# Minibinder variants against a Chloroflexales CYTH domain protein

The target is a CYTH domain-containing protein from Chloroflexales.

Target sequence: MPMEIEAKFRIGDPQVFPLLLALDRLGPYVLRPAPQHEEQRNTYYDTPDGCLRRARYGLRTREVQGRVIVTLKGPGQVQGGVHERAEWEAEVADPDPSAWPDGEVRCRVRALVTPDVPLVPFLTIHTHRHHIVVLSASHQEVAEVSLDESRIEAGGATDDFCELEIELRPAGTRRDLEALVAALGEHMVLMPEPRSKLERGLALLQEVVHDNDH

Starting binder sequence: MFEEFARVLGRLFRKMSEDEERIRSLLKIFYRLEQDFPGSEARELKRAAVREIADVLGRDRARSALERAVREDGDPQARDALRLYREIFER

This is the structural model for those sequences.
């Protein structure tokens, strides 16, 4: 089962991001920032009655640099800002769910939803992301740091926020994650974020619906 | 204004052992600020960074390190940093 393991932190002001992008090392780790940032359009899909979110799954397309990546994330666990969940991905030619190829993502989605009920978009999150590859002393890619500036838009309301994520790569261990968090904490106060971006977006949607009903 | 930026930067500078390292870091930060922020905000953040290196090193030592960087390095950001230092402390 392919697992995503990451530590997530709330950042109050993106003005600290240039400082992190200029940093050559973090403890024993070498930092290699990507030369370019990403502009992402993330669209979340579910059945109209929320079949996936009731099962605690998240399904999205990410449009970035001319590519479309569909991601299914399963139910997971969060402790102290560390998120763990199963994750399946496929590159697709078109964000429309009817155009997705047969494969692991489509198969798993089909097992979760009522047959013949359409998948519809319900939430969009725009993210400006810088990322930094983290190399061990033996030059293996053990983690990736993401510095995110995100905007959720729902029913005329917006939610702007910044996050720092440290996601383990296949060569990385939980000990590497712990060491990276500790080393980063020597430079700044880290505020764990227990919510996924999806959970944050769902909370905003509930606030908009609630305000409109009153 | 910019309290978190200055606090984090000060901790970074204090962890470094060499003034040349601090200057190299400062110049990388200048480049990033120009790329990531509107011109007026980038300029104010650069001024905050110059104030912070002066706070960490002391004014005379910071000036000397910046002057050395301008003499020994062709980087336009070193000249920009020294110019900002003079605007802040030597008007």
């Amino acid at each position: 089962m392919p697992m995503e393991i990451e530590a997530k932190f709330r950042i109050g002001d993106p003005q600290v991001f240039p400082l992190l992008l200029a940093l050559d090392r973090l403890g024993p780790y070498v930092l290699r920032p990507a030369p370019q940032h990403e502009e992402q359009r993330n669209t979340y899909y579910d059945t109209p009655d929320g079949c996936l979110r009731r099962a605690r799954y998240g399904l999205r397309t990410r449009e970035v640099q001319g590519r479309v990546i569909v991601t299914l994330k399963g139910p997971g666990q969060v402790q102290g800002g560390v998120h763990e969940r199963a994750e399946w991905e496929a590159e697709v030619a078109d964000p429309d769910p009817s155009a997705w190829p047969d494969g692991e993502v489509r198969c798993r989605v089909r097992a979760l939803v009522t047959p013949d009920v359409p998948l519809v978009p319900f939430l969009t999150i725009h993210t400006h992301r810088h990322h930094i590859v983290v190399l061990s002393a033996s030059h293996q890619e053990v983690a990736e740091v993401s510095l995110d500036e995100s905007r959720i838009e729902a029913g005329g309301a917006t939610d702007d926020f910044c996050e720092l994520e440290i996601e383990l790569r296949p060569a990385g261990t939980r000990r590497d994650l712990e060491a990276l968090v500790a080393a980063l904490g020597e430079h700044m106060v880290l505020m764990p974020e227990p919510r996924s971006k999806l959970e944050r977006g769902l909370a905003l949607l509930q606030e908009v619906v609630h305000d409109n009903d009153h | 204004m910019f309290e978190e930026f200055a606090r984090v930067l000060g901790r970074l500078f204090r962890k470094m052992s060499e003034d040349e390292e601090r200057i190299r870091s400062l110049l990388k930060i200048f480049y990033r600020l120009e790329q990531d922020f509107p011109g007026s905000e980038a300029r104010e953040l650069k001024r905050a960074a110059v104030r912070e290196i002066a706070d960490v090193l002391g004014r005379d030592r910071a000036r000397s390190a910046l002057e050395r960087a301008v003499r020994e390095d062709g980087d336009p950001q070193a000249r920009d940093a020294l110019r900002l230092y003079r605007e802040i402390f030597e008007r």

All structures and changes in binding described here were computed, and none was measured.

## 1. V8N + R11Y

In the binder's first helix, V8 lay against target L19 and R11 against target H187. With both replacements, predicted affinity fell sharply relative to the starting design, which remained the reference.

Y11 touched target E186 and H187 and hydrogen-bonded to the E186 backbone, but N8 only grazed target V16 and L19. Binder F2 and L12 also lost contacts. A polar amide beside a leucine was a plausible cause, although neither replacement was tested alone.

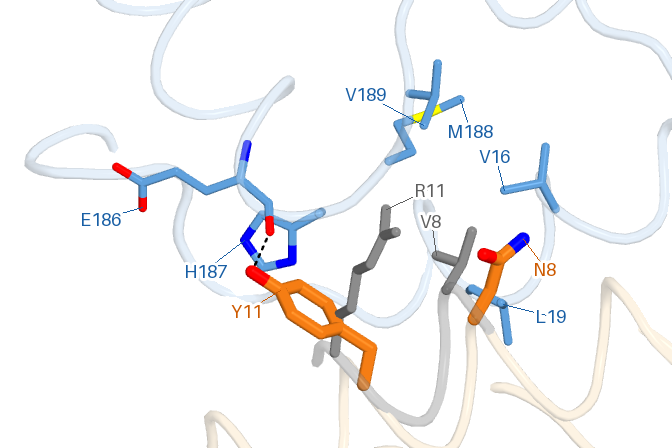
V8N + R11Y near target V16, L19, E186 and H187, with old side chains in gray, new ones in orange and target residues in blue. The close-ups each come from a single predicted structure, whose polar contacts are dashed; some don't hold up in repeat predictions, and the text doesn't count them.

## 2. F2H + L33I

F2, in the binder's N-terminal loop, rested on target Q15, and L33 in helix 2 rested on target P18. Once the binder took on this pair, its predicted engagement was enhanced, and the variant became the reference.

H2 hydrogen-bonded to target Q15, I33 stayed on P18, and binder D36 gained a hydrogen bond to target H130. Histidine may have suited the glutamine amide better than phenylalanine did, but the gain belonged to the pair.

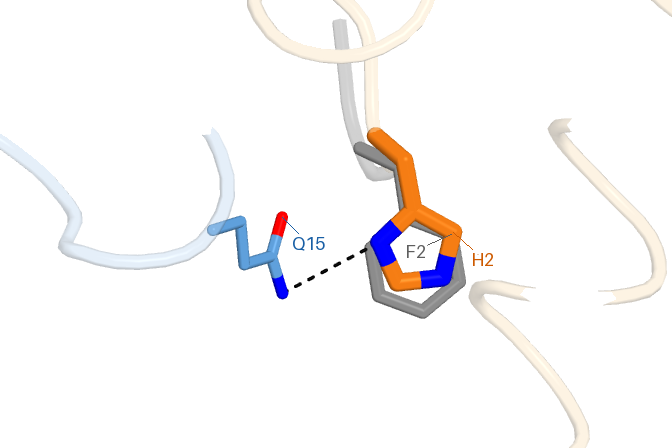
F2H beside target Q15.

## 3. F5I + R32L

Binder F5, in helix 1, covered target Q15 and L19, while R32 in helix 2 lay along target P18 and L21. The variant showed greatly reduced binding in the prediction and was dropped.

I5 touched target D13, Q15 and V16 but no longer L19. L32 kept the arginine's partners and added target A22. Elsewhere, binder E21 came near the like-charged target D24, and the bond from binder D36 to target H130 disappeared. Losing the ring over L19 may have mattered most.

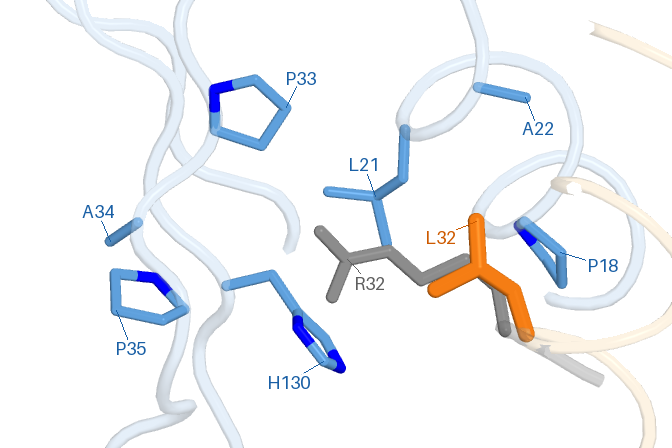
R32L with target P18, L21, A22 and H130.

## 4. I29M + I33Q

Both binder isoleucines sat in helix 2, I29 against target L19 and A22 and I33 against target P18. Modelled with the target, the variant seemed a far weaker binder and was not kept.

It could not be placed reliably, so its contacts were unknown. Exchanging compact hydrophobic side chains for flexible ones, one of them polar, may have undermined the fit to this nonpolar patch.

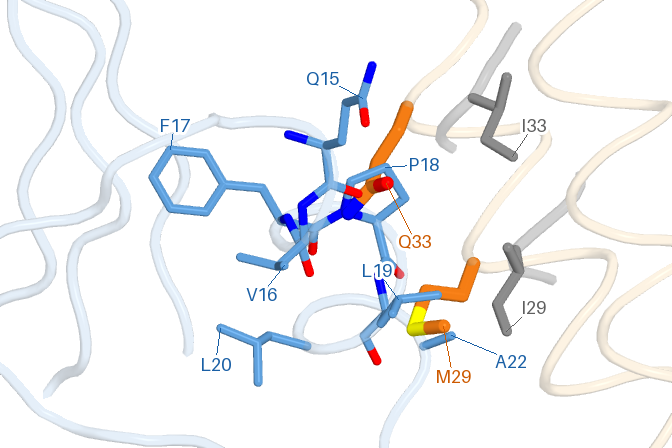
I29M + I33Q near target P18, L19 and A22, with the variant laid onto the earlier design's pose.

## 5. R32K

This replacement changed only binder R32, the neighbor of target P18 and L21. Engineered into the reference, it roughly preserved predicted binding and was not adopted.

K32 met the same target residues. Both side chains have a long hydrocarbon stem, which probably supplied the contact without any need for arginine's guanidinium group.

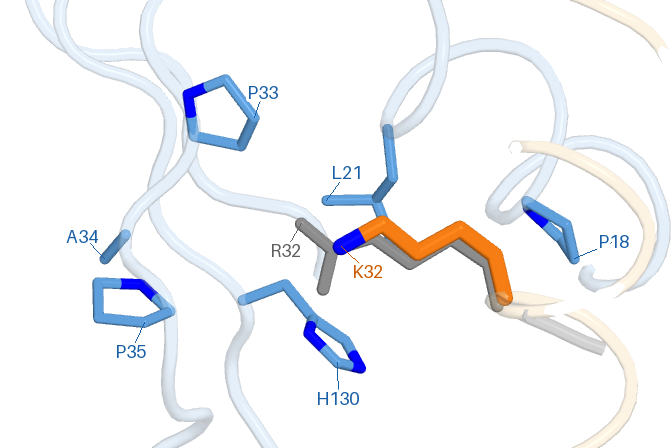
R32K beside target P18 and L21.

## 6. F5L

Leucine replaced the binder ring that spanned target Q15 and L19. Predicted affinity dropped steeply, and the reference kept F5.

The variant had no dependable binding arrangement. Because leucine is also hydrophobic, the result suggested that the size or flat shape of phenylalanine mattered too.

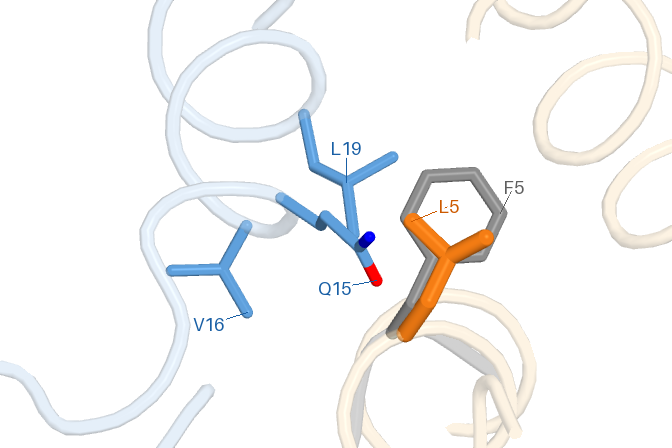
F5L with target Q15, V16 and L19.

## 7. K28D + D36N

In binder helix 2, K28 formed a salt bridge with target D24, lay against target A22 and hydrogen-bonded to its backbone. Binder D36 hydrogen-bonded to target H130. With these replacements, modelled engagement was impaired, and neither was retained.

The binder adopted a different pose, with D28 just brushing target Q15 and N36 hydrogen-bonding to target H187. Reversing the charge opposite D24 could have disfavored the original arrangement, though the effect of D36N was not separated.

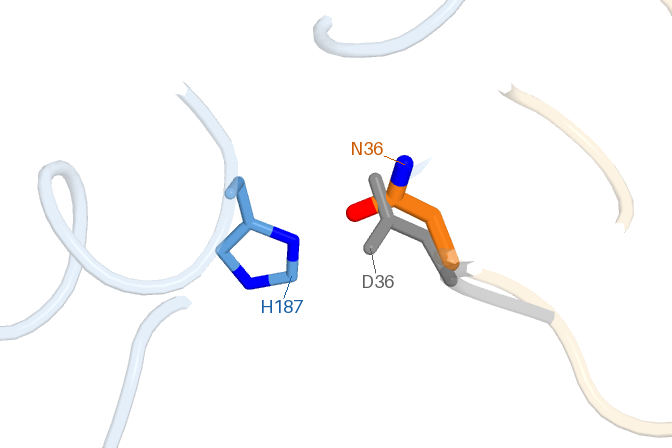
D36N near target H187, with the old binder laid onto the new pose.

## 8. F5Q

Binder F5, in contact with target Q15 and L19, became glutamine. The variant showed much poorer computed binding and was discarded.

No trustworthy pose emerged. A flexible, polar side chain was presumably a poor substitute for a broad nonpolar face over L19.

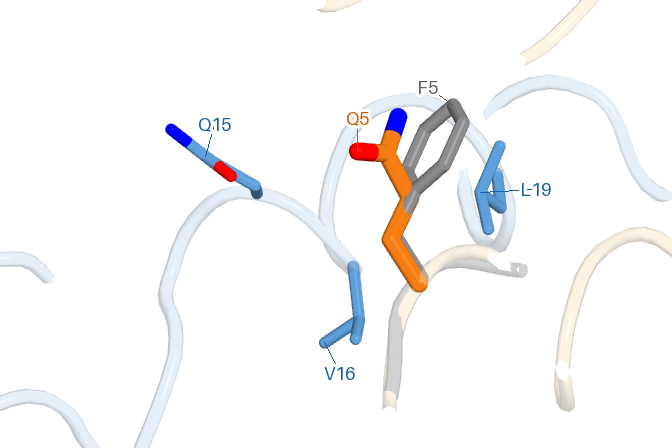
F5Q with target Q15, V16 and L19.

## 9. F5S

Serine took the place of the same binder ring over target Q15 and L19. In the modelled complex, this variant appeared a much weaker binder, so the reference stood.

S5 hydrogen-bonded to target D13 but gave up both original contacts, and binder L12 lost touch with target H187. The new bond apparently could not offset the lost packing.

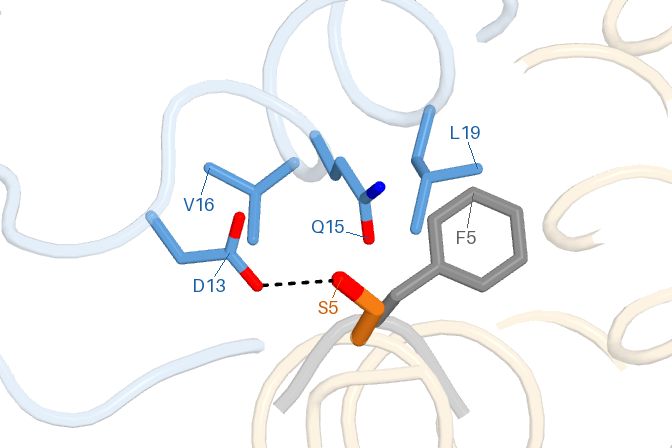
F5S with target D13, Q15, V16 and L19.

## 10. R32A + I33R

These adjacent helix 2 residues of the binder both touched target P18, and R32 also reached target L21. Introduced into the reference, the pair greatly loosened predicted binding and was rejected.

The position of the binder was too uncertain to assign contacts. Alanine removed a long side chain and arginine brought charge to a hydrophobic site, so either could have spoiled the cover over P18.

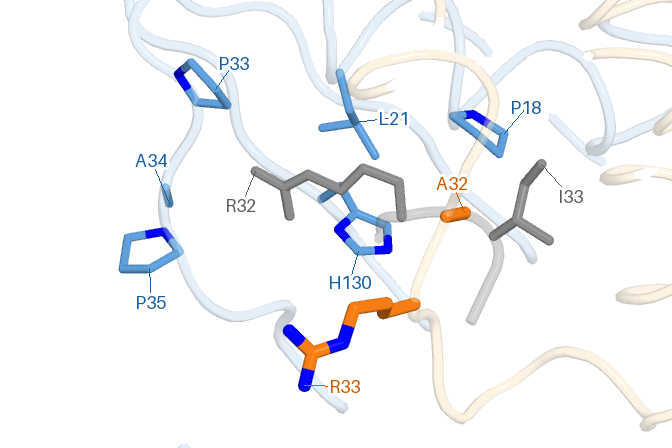
R32A + I33R near target P18 and L21, with the variant laid onto the earlier design's pose.

## 11. F5M

Methionine was substituted for binder F5, opposite target Q15 and L19. Predicted affinity fell, and the replacement was not carried forward.

M5 retained both contacts, and the loss was smaller than with leucine, glutamine or serine. Its long nonpolar chain probably filled part of the ring's space without matching its rigid, flat surface.

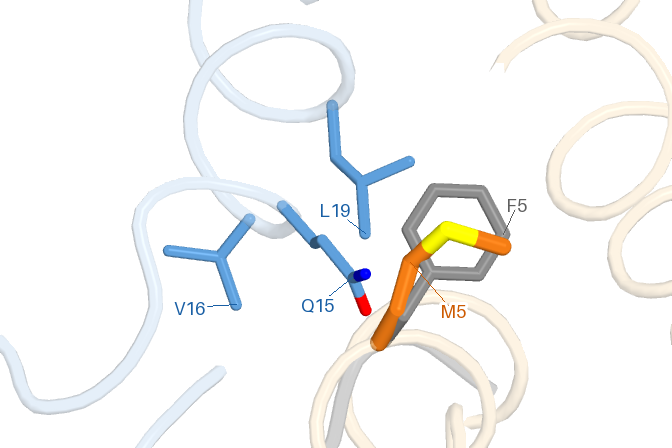
F5M with target Q15, V16 and L19.

## 12. S25T

S25, in binder helix 2, made only glancing contact with target A22. With threonine there, expected engagement was about the same, and the reference did not change.

T25 was equally peripheral, so its extra methyl group apparently found little to bury.

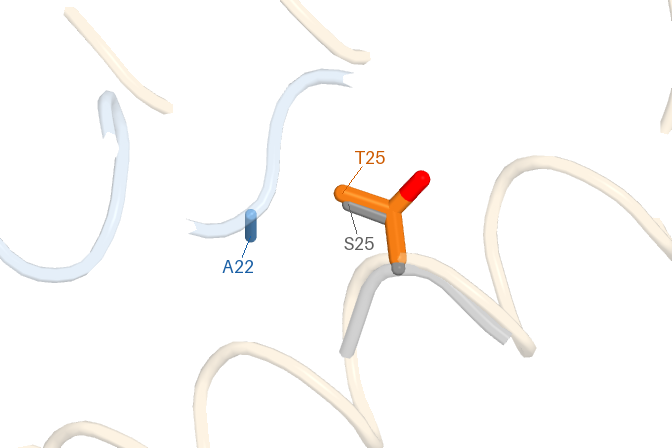
S25T beside target A22.

## 13. L9A + Q77E

Binder L9, in helix 1, touched target L19, whereas Q77 in helix 5 had no consistent target contact. The variant showed essentially unchanged predicted binding and was set aside.

A9 still met target L19, and E77 stayed clear of the interface. Binder L12 gained contact with L19, perhaps compensating for the smaller side chain. Binder D36 lost its hydrogen bond to target H130 with no evident net cost.

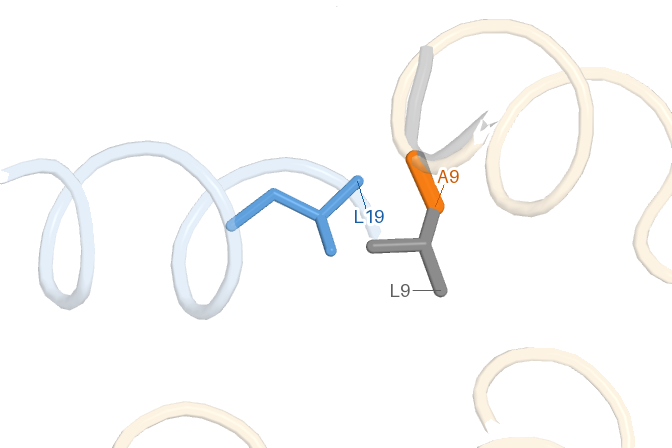
L9A beside target L19.

## 14. D36M

Binder D36, at the end of helix 2, hydrogen-bonded to target H130 in the reference. Modelled in the complex, the D36M variant seemed a stronger binder and became the new reference.

M36 nestled against target F17, P18, L21 and H130. As a single replacement, it could be credited with the gain. Covering this largely hydrophobic surface was probably worth more than the aspartate's hydrogen bond.

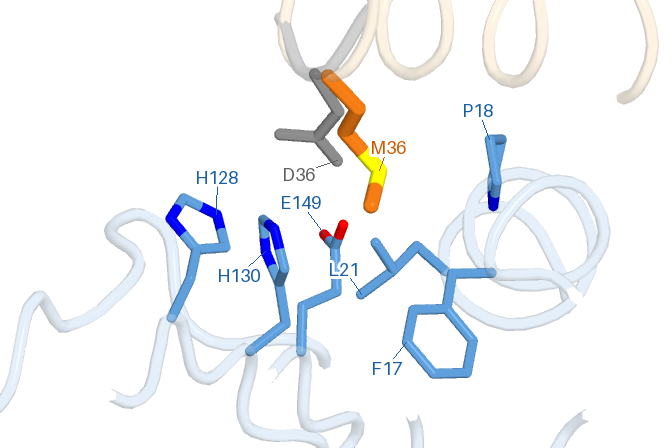
D36M with target F17, P18, L21 and H130.

## 15. F5R + E41D

Binder F5 lay across target Q15 and L19, and E41 in helix 3 hydrogen-bonded to Q15. Built into the reference, these replacements weakened predicted binding severely and were dropped.

R5 formed a salt bridge with target D13 and a hydrogen bond to Q15, but left L19. The shorter D41 scarcely reached Q15. Binder H2 also lost its bond to Q15, and binder L12 its contact with target H187. As with serine, new polar contacts seemed not to replace the ring, although E41D may have shared the blame.

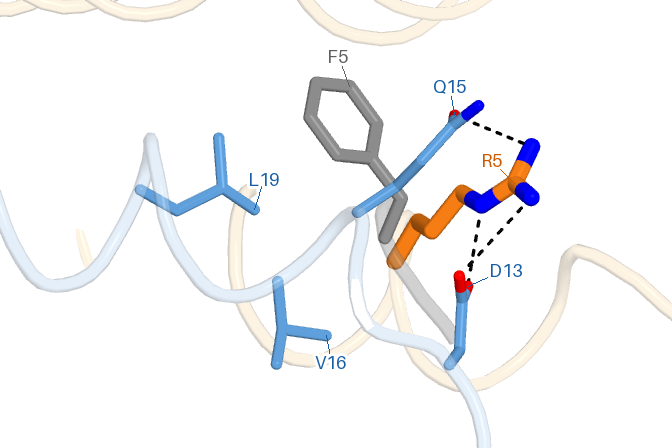
F5R with target D13, Q15, V16 and L19.

## 16. L12N + K15Y

In binder helix 1, L12 touched target L23 and H187, while K15 lay against H187 and formed a salt bridge with target E186. When both were replaced, predicted affinity declined, and the reference was kept.

The pose changed, with N12 hydrogen-bonding to the backbone of target R25 and G27, and Y15 resting on target G27 and P28. Losing the hydrophobic leucine may have released this end of the interface, but the tyrosine could also have contributed.

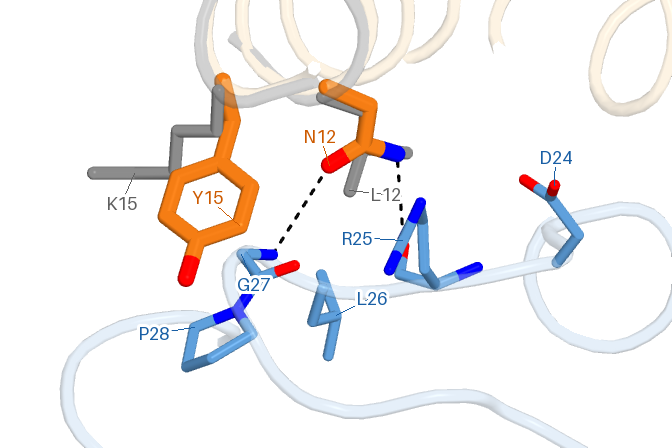
L12N + K15Y near target R25, G27 and P28, with the old binder laid onto the new pose.

## 17. I29M + M36F

Binder I29 contacted target L19 and A22, and binder M36 contacted target F17, P18, L21 and H130. With this pair, computed engagement was impaired, and neither replacement was kept.

Both new side chains retained the old partners, so the contacts did not explain the loss. I29M had also been part of variant 4, but was never tested alone.

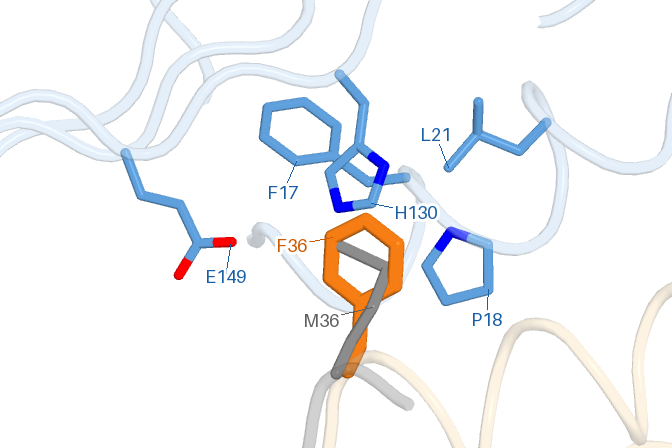
M36F with target F17, P18, L21 and H130.

## 18. K15S + R32Y

Binder K15 paired with the charge of target E186 and touched target H187, while binder R32 ran along target P18 and L21. The variant showed improved predicted binding and became the reference.

S15 lost the salt bridge and only skimmed H187. Y32 covered target P18, L21 and A22, while binder M36 lost contact with L21. The broad aromatic ring was the likelier source of the gain, though the replacements were not separated. The salt bridge appeared dispensable in this combination.

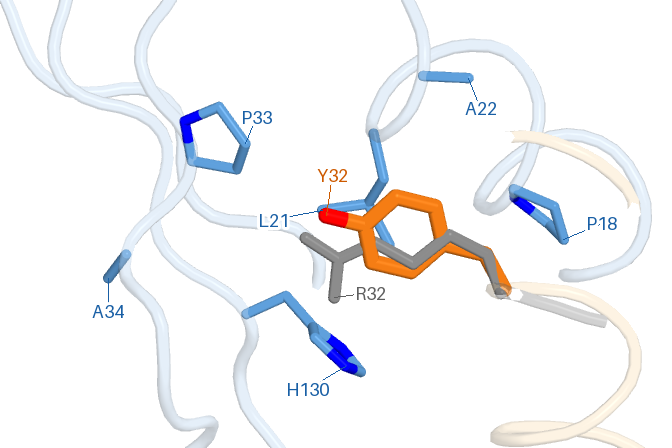
R32Y with target P18, L21 and A22.

## Final design and target preferences

Variant 18 was the best design overall, carrying F2H + K15S + R32Y + L33I + D36M. Its interface was modelled with confidence, and its predicted binding was far better than that of the starting design.

Final binder sequence: MHEEFARVLGRLFRSMSEDEERIRSLLKIFYYIEQMFPGSEARELKRAAVREIADVLGRDRARSALERAVREDGDPQARDALRLYREIFER

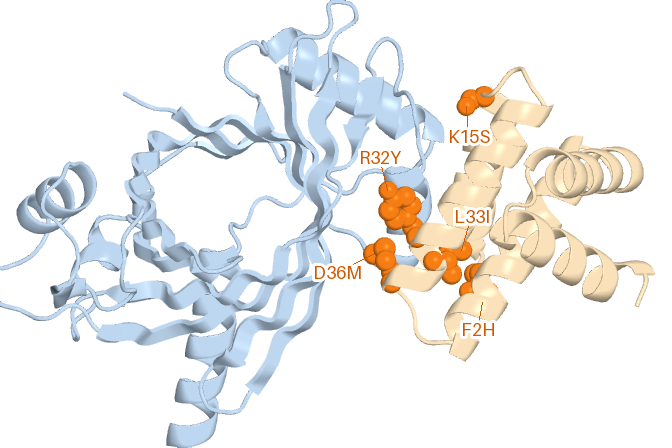
The whole final complex, with the target in pale blue, the binder in pale orange and side chains that differ from the start as orange spheres.

The predictions favored hydrophobic cover over the target helix from P14 to A22. Binder F5, across target Q15 and L19, was the clearest requirement, since every variant that replaced it fared worse. Binder V8, I29 and I33 added compact nonpolar packing around target L19 and P18, and L12 covered target L23 and H187. Variants with polar residues at binder positions 8, 12 or 33 did poorly, though each carried a second replacement.

The best-supported gain came from methionine at binder position 36, against target F17, P18 and H130. Binder position 32 accepted a long side chain or, in the best design, an aromatic ring over target P18, L21 and A22. Binder positions 9, 15, 25 and 77 appeared more permissive.

Around this core, the favored design kept hydrogen bonds from binder H2 and E41 to target Q15 and from binder R11 to the target E186 backbone, along with the positive charge of binder K28 opposite target D24. The predictions argued against reversing that charge, putting polar groups on the central hydrophobic patch, or trading the F5 ring for hydrogen bonds or a salt bridge.